# Side-chain changes in a nanobody directed at a bacterial PepSY domain-containing protein

The target was a bacterial protein containing a PepSY domain. Its modelled binding site combined hydrophobic side chains with an acidic loop, and was approached by a 116-residue nanobody.

Target sequence: MRTALLSLLCFAATLHADVFTFRRVISDTIGKTFYFGVTGEGLLKTPIWKADADSPPLAPRKADQLATEKFRQLISDAAEWKRERITLEDADDGLHWIYIVRFTYAGISAGLPPFLDVVVLMDGTVVEPKVRENK

Starting nanobody: QVQLQESGGGLVQAGGSLRLSCAASGNTSSIAIMGWYRQAPGKEREFVAGIFRTNTFYADSVKGRFTISRDNAKNTVYLQMNSLKPEDTAVYYCAAFDREDREAYWGQGTQVTVSS

Predicted complex (target, then binder):
């Protein structure tokens, strides 16, 4: 498995100064590597989570639904997986927040089960991953 | 509280240039992000450009034509708009995002009209 630093270097080699990425989410699973890059443009289109709002702009149930729809597009045996958790994280600016929805293989595995994280933004946008086949 | 004052809008012919300014005043010590948004008649407000620390961000429709910059000492952000097109016609709003109170502050907007 590549380190987060090495993965950042791979993405940085393809990015220009006007395509700054606030957060990268990387899943290395099932012979594939998924790279979810949260770009400045994509993030700054979305609402902030204001101090006087008890709930984030997008409900966690909705984030789960959107992520699940995307997950089923990415994984052919999706029925053998389950949502393990929904994580709410700030995007390194203390203002914009994102959902990271983790799906974990629920079948028999020799070690730690594979997982895939899907990123959902506060406007309901599901980040489109770049996918690479592992060798 | 943060107050924003925009300036520099107006009428310009297609292909021309304008420079917008936005000065932030009040309690500005926690402003993390400043940017420009625009709203054309009958449309929702859309992101144009933003600056966070030293990083700049642009909507695809303005990349290569617009440049955002910031004077941190004055808490002022600028939008240099070149090669203007009629579709750039909108009210342009300055925004400032404060980390401590987690609020978005908006100016009253400045009209930019690009005639063919």
């Amino acid at each position: 498995m590549r380190t987060a630093l090495l993965s950042l270097l791979c993405f940085a080699a393809t990015l220009h100064a006007d395509v700054f990425t606030f957060r990268r989410v990387i899943s290395d699973t099932i012979g594939k590597t998924f790279y979810f890059g949260v770009t400045g443009e994509g993030l700054l289109k979305t609402p902030i989570w204001k101090a006087d709002a008890d709930s984030p702009p997008l409900a966690p149930r909705k984030a789960d639904q959107l992520a699940t729809e995307k997950f089923r597009q990415l994984i052919s045996d999706a029925a053998e997986w389950k949502r393990e958790r929904i994580t709410l994280e700030d995007a390194d600016d203390g203002l914009h927040w994102i959902y990271i929805v983790r799906f974990t293989y629920a079948g028999i595995s020799a070690g730690l089960p594979p997982f895939l994280d899907v990123v959902v933004l506060m406007d309901g946008t599901v980040v489109e991953p770049k996918v690479r086949e592992n060798k | 509280q943060v107050q924003l004052q925009e300036s520099g809008g107006g009428l310009v012919q297609a292909g021309g240039s304008l420079r917008l300014s936005c000065a932030a005043s009040g309690n500005t010590s926690s402003i993390a992000i400043m940017g420009w948004y625009r709203q054309a008649p009958g449309k929702e407000r859309e992101f144009v450009a933003g600056i966070f620390r030293t990083n700049t961000f642009y909507a695809d429709s303005v990349k290569g034509r617009f440049t955002i910059s910031r004077d941190n000492a004055k808490n002022t952000v600028y939008l240099q708009m070149n090669s203007l097109k009629p579709e750039d016609t909108a009210v342009y709003y300055c925004a400032a995002f404060d980390r401590e109170d987690r609020e978005a502050y908006w100016g009253q907007g400045t009209q930019v009209t690009v005639s063919s």

Residues are numbered sequentially along each chain, rather than by an antibody convention. Initially, the nanobody's second binding loop (CDR2) lay against target F20 and F22, its framework met target E41 and L44, and CDR1 and CDR3 reached the target loop around D93. All structures and effects described here were computational predictions, and none was measured. Each mutant was built on, and compared with, the best design at that point, called the current lead.

## 1. Position 53

Changing R to K at position 53, in CDR2, left predicted affinity essentially unchanged. The arginine had only grazed target D92, and the lysine made no steady contact, so little seemed to depend on it. The starting design remained the current lead.

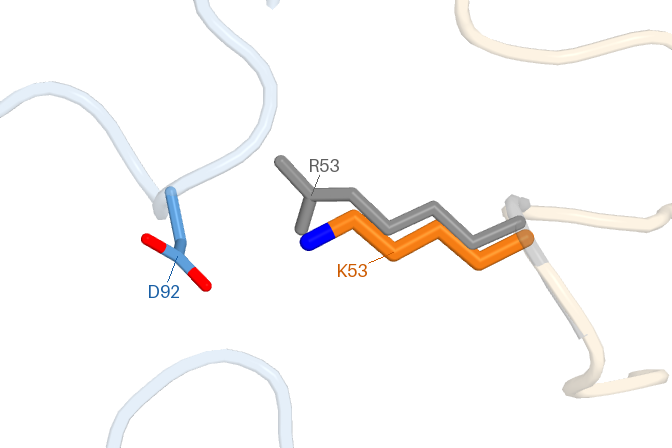
R to K at position 53 beside target D92, with the old side chain gray, the new one orange and target residues blue. Only one of the repeated predictions is pictured each time, with dashes for its possible hydrogen bonds; some don't hold up in repeat predictions, and the text doesn't count them.

## 2. Position 104

A to L at position 104, in CDR3, was strongly disfavored by the calculation and was discarded. The alanine lightly touched target I48, whereas the mutant could not be placed confidently on the target. There may have been too little room for leucine.

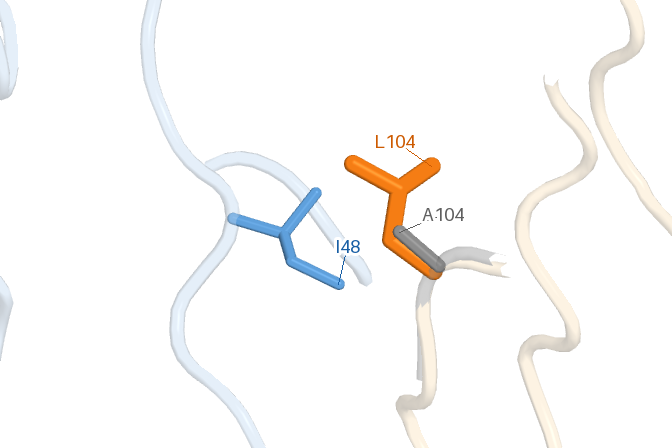
A to L at position 104 near target I48, overlaid on the earlier pose.

## 3. Position 57

With F to H at position 57, in CDR2, predicted binding stayed about the same, and the current lead was retained. Histidine preserved the packing against target F22, G40 and L44, although both it and nanobody N55 lost contact with target F20. This patch apparently tolerated a smaller, more polar ring.

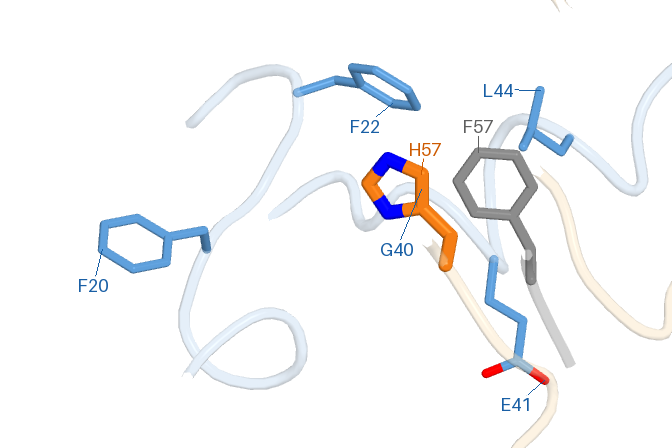
F to H at position 57 with target F20, F22, G40, E41 and L44.

## 4. Positions 33 and 102

Combining I to Y at position 33 (CDR1) with R to W at position 102 (CDR3) made predicted binding much weaker, and both were dropped. I33 had rested against target L44 and D93, and R102 against target K50, A51 and L95. No reliable pose emerged, and either bulky ring could have been responsible.

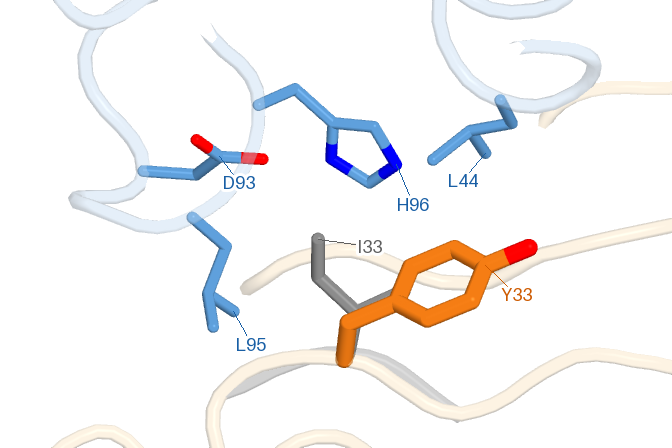
I to Y at position 33, overlaid on the earlier pose, with target L44, D93, L95 and H96.

## 5. Positions 57 and 59

Predicted affinity decreased sharply with F to L at position 57 and A to V at position 59, both in CDR2, so neither was kept. F57 had covered target F20, F22, G40 and L44, while A59 skimmed target E41. The mutant's placement was uncertain, and reshaping at 57 could not be distinguished from crowding at 59.

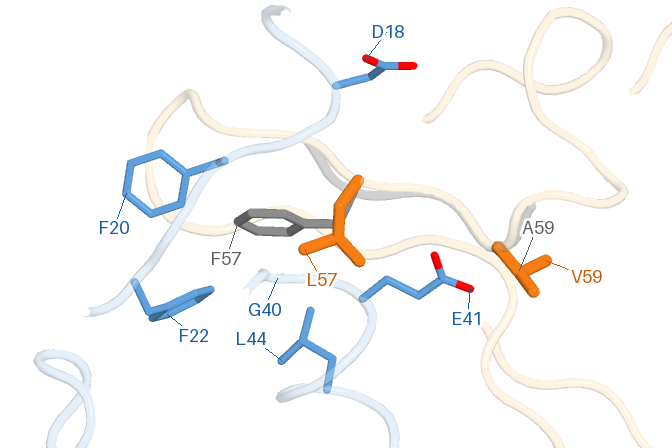
F to L at position 57 and A to V at position 59, overlaid on the earlier pose, with target D18, F20, F22, G40, E41 and L44.

## 6. Position 50

G to F at position 50, in CDR2, was expected to reduce affinity greatly and was rejected. The glycine lay just within reach of target L44. Although phenylalanine suits leucine chemically, no convincing complex formed, suggesting that the ring did not fit.

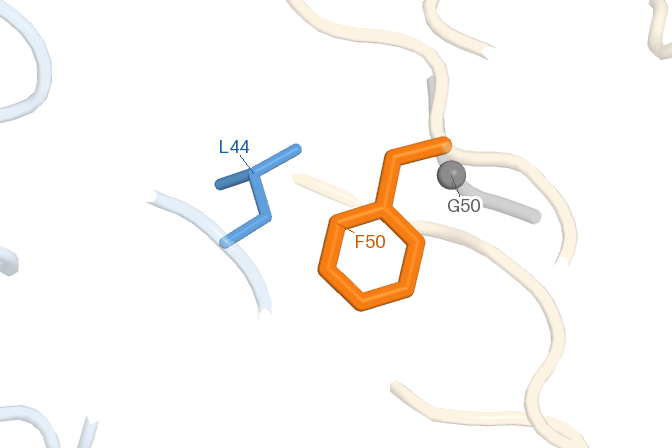
G to F at position 50 beside target L44.

## 7. Position 50

G to R at position 50 also made the modelled interaction far weaker and was set aside. Glycine's slight contact with target L44 again gave way to an uncertain pose. Similar results from aromatic and charged side chains pointed to size as the likely problem.

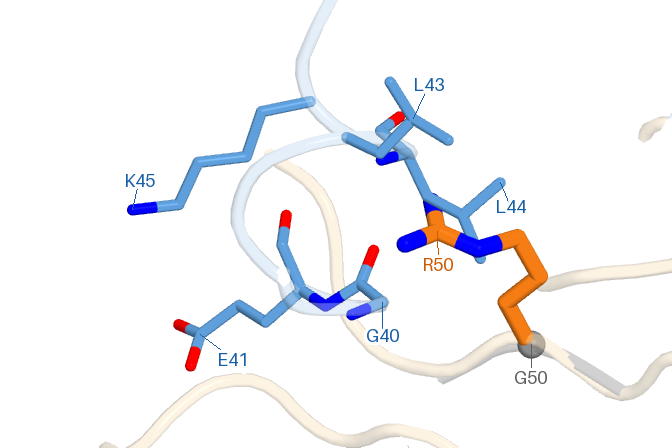
G to R at position 50, overlaid on the earlier pose, with target G40, E41, L43, L44 and K45.

## 8. Position 32

A to K at position 32, in CDR1, increased predicted affinity, and this mutant became the current lead. Alanine had brushed target L95, while lysine packed against target D93, plausibly helped by bringing positive charge to an acidic loop. Nanobody I33 gained contact with target F22, and F97 with target D93 and H96. Nanobody F52 and R102 lost contact with target D93 and K50, respectively, but nanobody E103 escaped a like-charge encounter with target D52.

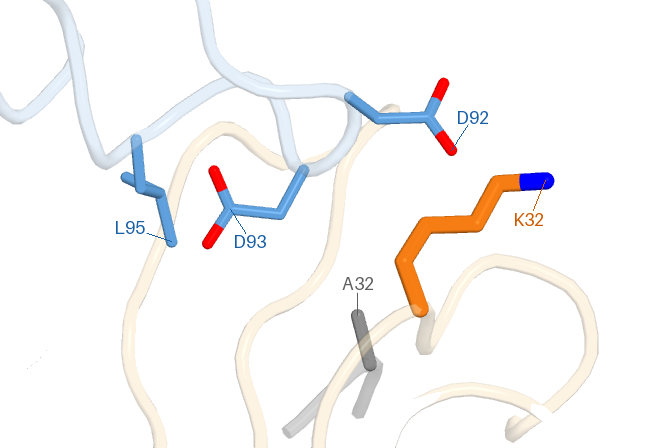
A to K at position 32 with target D92, D93 and L95.

## 9. Position 103

E to M at position 103, in CDR3, had little effect on predicted binding and was not adopted. The glutamate's salt bridge to target K50 was replaced by a glancing contact with target L95. Meanwhile, nanobody R99 gained a salt bridge to target D92, which may have offset the loss.

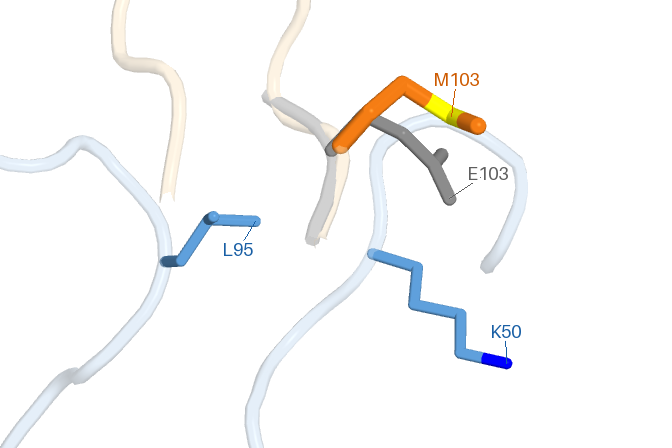
E to M at position 103 with target K50 and L95.

## 10. Positions 53 and 57

The calculation favored R to Y at position 53 together with F to I at position 57, and both CDR2 changes entered the current lead. Tyrosine hydrogen-bonded to target D92, which arginine had scarcely reached. Isoleucine retained the packing on target F20, F22, G40 and L44 and added E41. Either or both could have supplied the gain, but the patch evidently did not require a ring at 57.

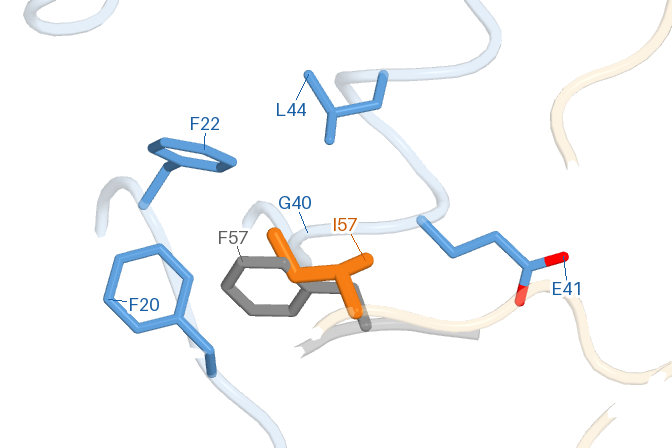
F to I at position 57 with target F20, F22, G40, E41 and L44.

## 11. Position 52

The modelled interaction became stronger with F to Y at position 52, in CDR2, which was carried forward. The ring still packed on target F20, F22 and D92, and its new hydroxyl allowed a hydrogen bond to D92, while nanobody Y53 lost its own. Tyrosine probably suited this boundary between aromatic and acidic surfaces because it could engage both.

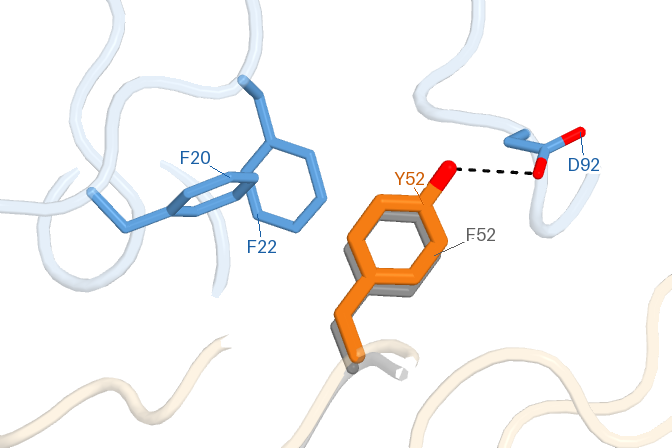
F to Y at position 52 with target F20, F22 and D92.

## 12. Position 97

F to L at position 97, in CDR3, greatly decreased predicted affinity and was discarded. Phenylalanine had spanned target I48, D93, L95 and H96, but leucine reached only L95. Nanobody K32 lost its packing and salt bridge with target D92, and Y52 its packing there, despite a new salt bridge from nanobody K63 to target E41. The broad ring therefore seemed to support neighboring contacts as well.

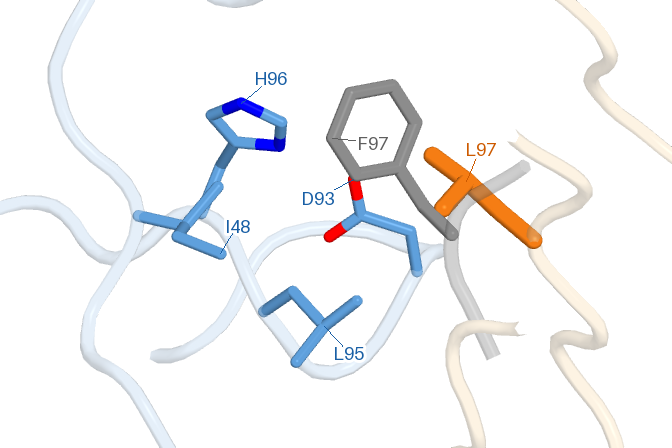
F to L at position 97 with target I48, D93, L95 and H96.

## 13. Positions 32 and 97

Predicted binding was far weaker for K to R at position 32 paired with F to H at position 97, and the current lead stood. K32 had formed a salt bridge with target D92, and F97 had packed between target I48 and the acidic loop. The mutant lacked a dependable pose. Losing phenylalanine was a plausible cause, though arginine was not tested separately.

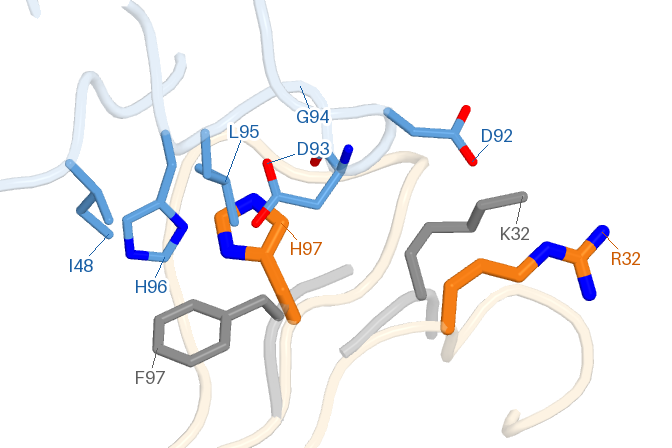
K to R at position 32 and F to H at position 97, overlaid on the earlier pose, with target I48 and D92 through H96.

## 14. Positions 50 and 99

G to F at position 50, combined with R to K at position 99 in CDR3, was heavily disfavored by the calculation and was dropped. G50 had bordered target L44, while R99 salt-bridged target D90, hydrogen-bonded to the D92 backbone and packed on D92 and D93. No pose was trustworthy, but the same change at 50 had already done this alone, leaving lysine's effect unknown.

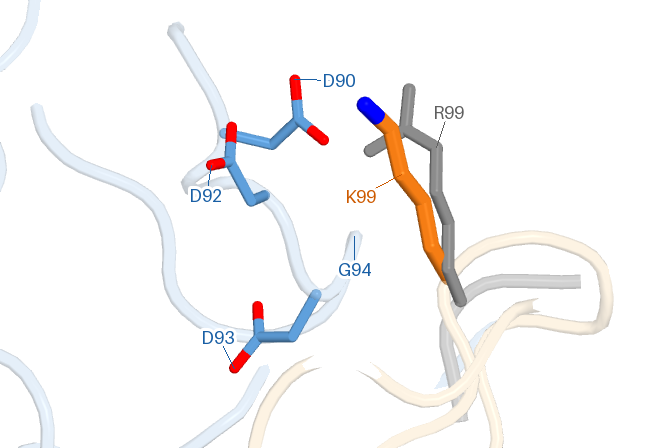
R to K at position 99 with target D90, D92, D93 and G94.

## 15. Positions 53 and 104

Y to W at position 53 with A to F at position 104 was expected to reduce affinity substantially, and neither was retained. Y53 had only lightly touched target D92, and A104 target I48 and L95. The unresolved placement was consistent with crowding at 104, as in mutant 2, although tryptophan might have contributed.

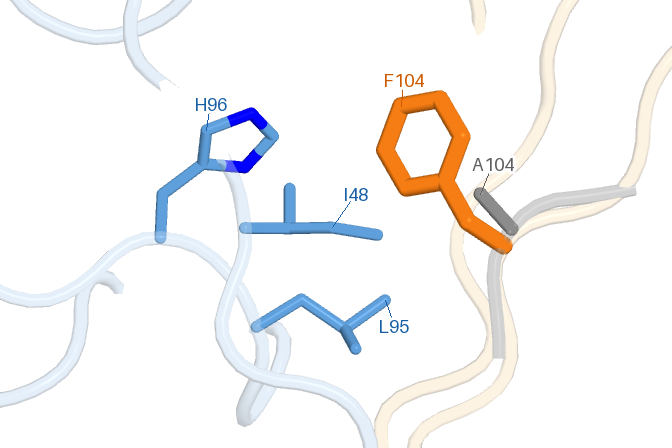
A to F at position 104, overlaid on the earlier pose, with target I48, L95 and H96.

## 16. Position 32

Reverting K to A at position 32 weakened the modelled interaction, so lysine was kept. Alanine still met target D93 but lost the packing and salt bridge with D92, and nanobody R99 lost its salt bridge to target D90. This supported a contribution from the lysine itself.

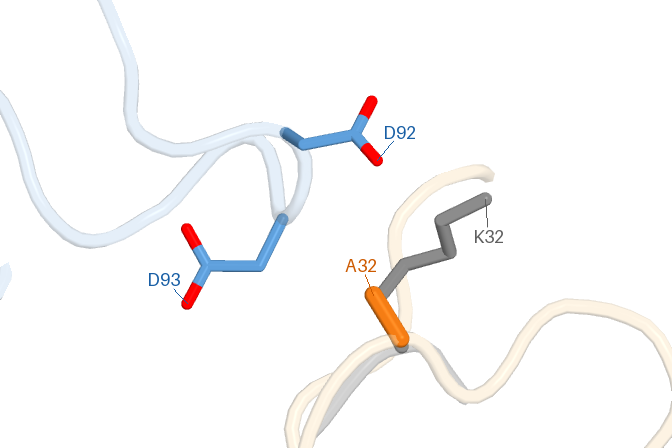
K to A at position 32 with target D92 and D93.

## 17. Position 33

Predicted affinity fell steeply with I to F at position 33, which was rejected. Isoleucine had linked target F22, L44 and D93, whereas phenylalanine contacted only L44. The salt bridge from nanobody K32 to target D92 and the packing of F97 on target I48 also disappeared. As with tyrosine in mutant 4, a ring may have been too bulky here.

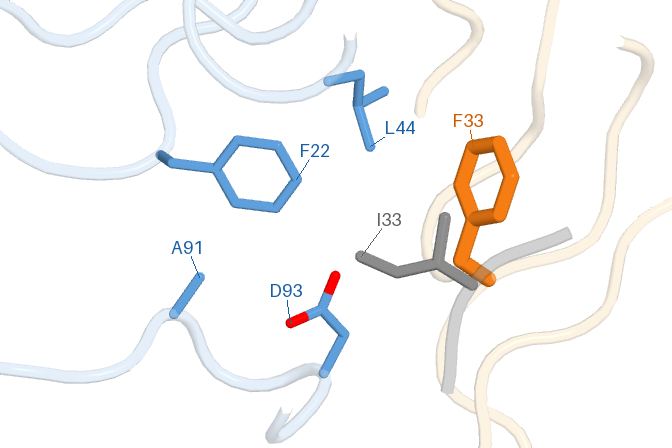
I to F at position 33 with target F22, L44, A91 and D93.

## 18. Positions 97 and 103

F to K at position 97 with E to M at position 103 gave much weaker predicted binding and left the current lead in place. The changes removed the ring lying on target I48, D93, L95 and H96 and the charge paired with target K50, and no confident complex resulted. Because methionine had been neutral in an earlier lead, position 97 was the likelier cause.

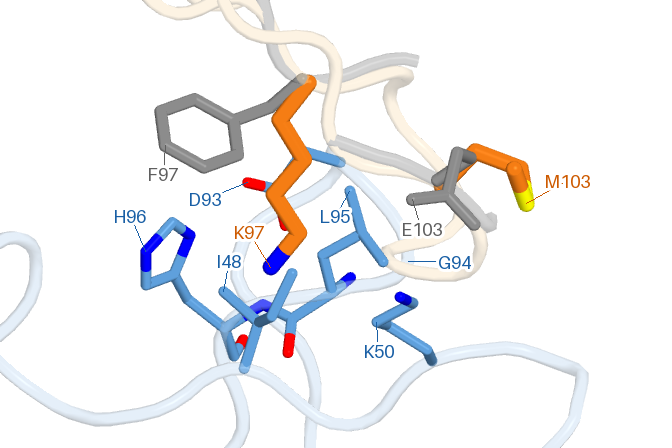
F to K at position 97 and E to M at position 103, overlaid on the earlier pose, with target I48, K50 and D93 through H96.

## The resulting design and the target's preferences

Mutant 11 was the best overall, with a confidently modelled interface and far stronger predicted binding than the starting nanobody. It carried A to K at position 32, F to Y at position 52, R to Y at position 53 and F to I at position 57.

Final nanobody: QVQLQESGGGLVQAGGSLRLSCAASGNTSSIKIMGWYRQAPGKEREFVAGIYYTNTIYADSVKGRFTISRDNAKNTVYLQMNSLKPEDTAVYYCAAFDREDREAYWGQGTQVTVSS

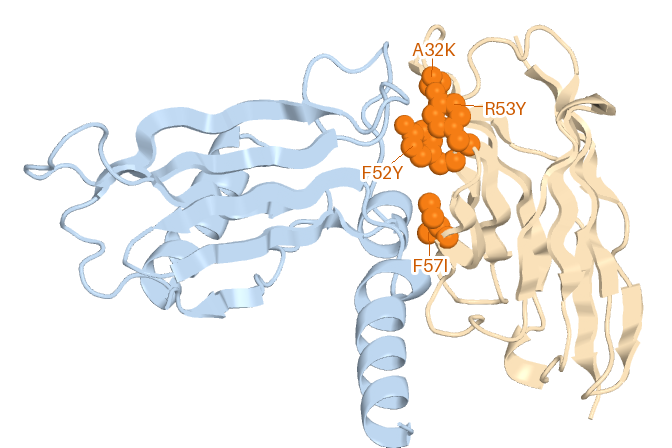
The final complex, with the target pale blue, the nanobody pale orange and the changed side chains as orange spheres.

The predictions favored hydrophobic packing beside polar partners for the target's acidic loop. On the nanobody, this meant isoleucine at 33 against target F22 and L44, phenylalanine at 97 across target I48, L95 and H96, and lysine at 32 and tyrosine at 52 engaging target D92. Isoleucine at 57 and tyrosine at 53 were favored as a pair. Nanobody R99 and framework residues Y37, F47 and D60 also held contacts, but were never changed individually, while position 103 tolerated losing its charge.

The calculations argued against large side chains at nanobody positions 50 and 104, an aromatic ring at 33, and replacing the phenylalanine at 97.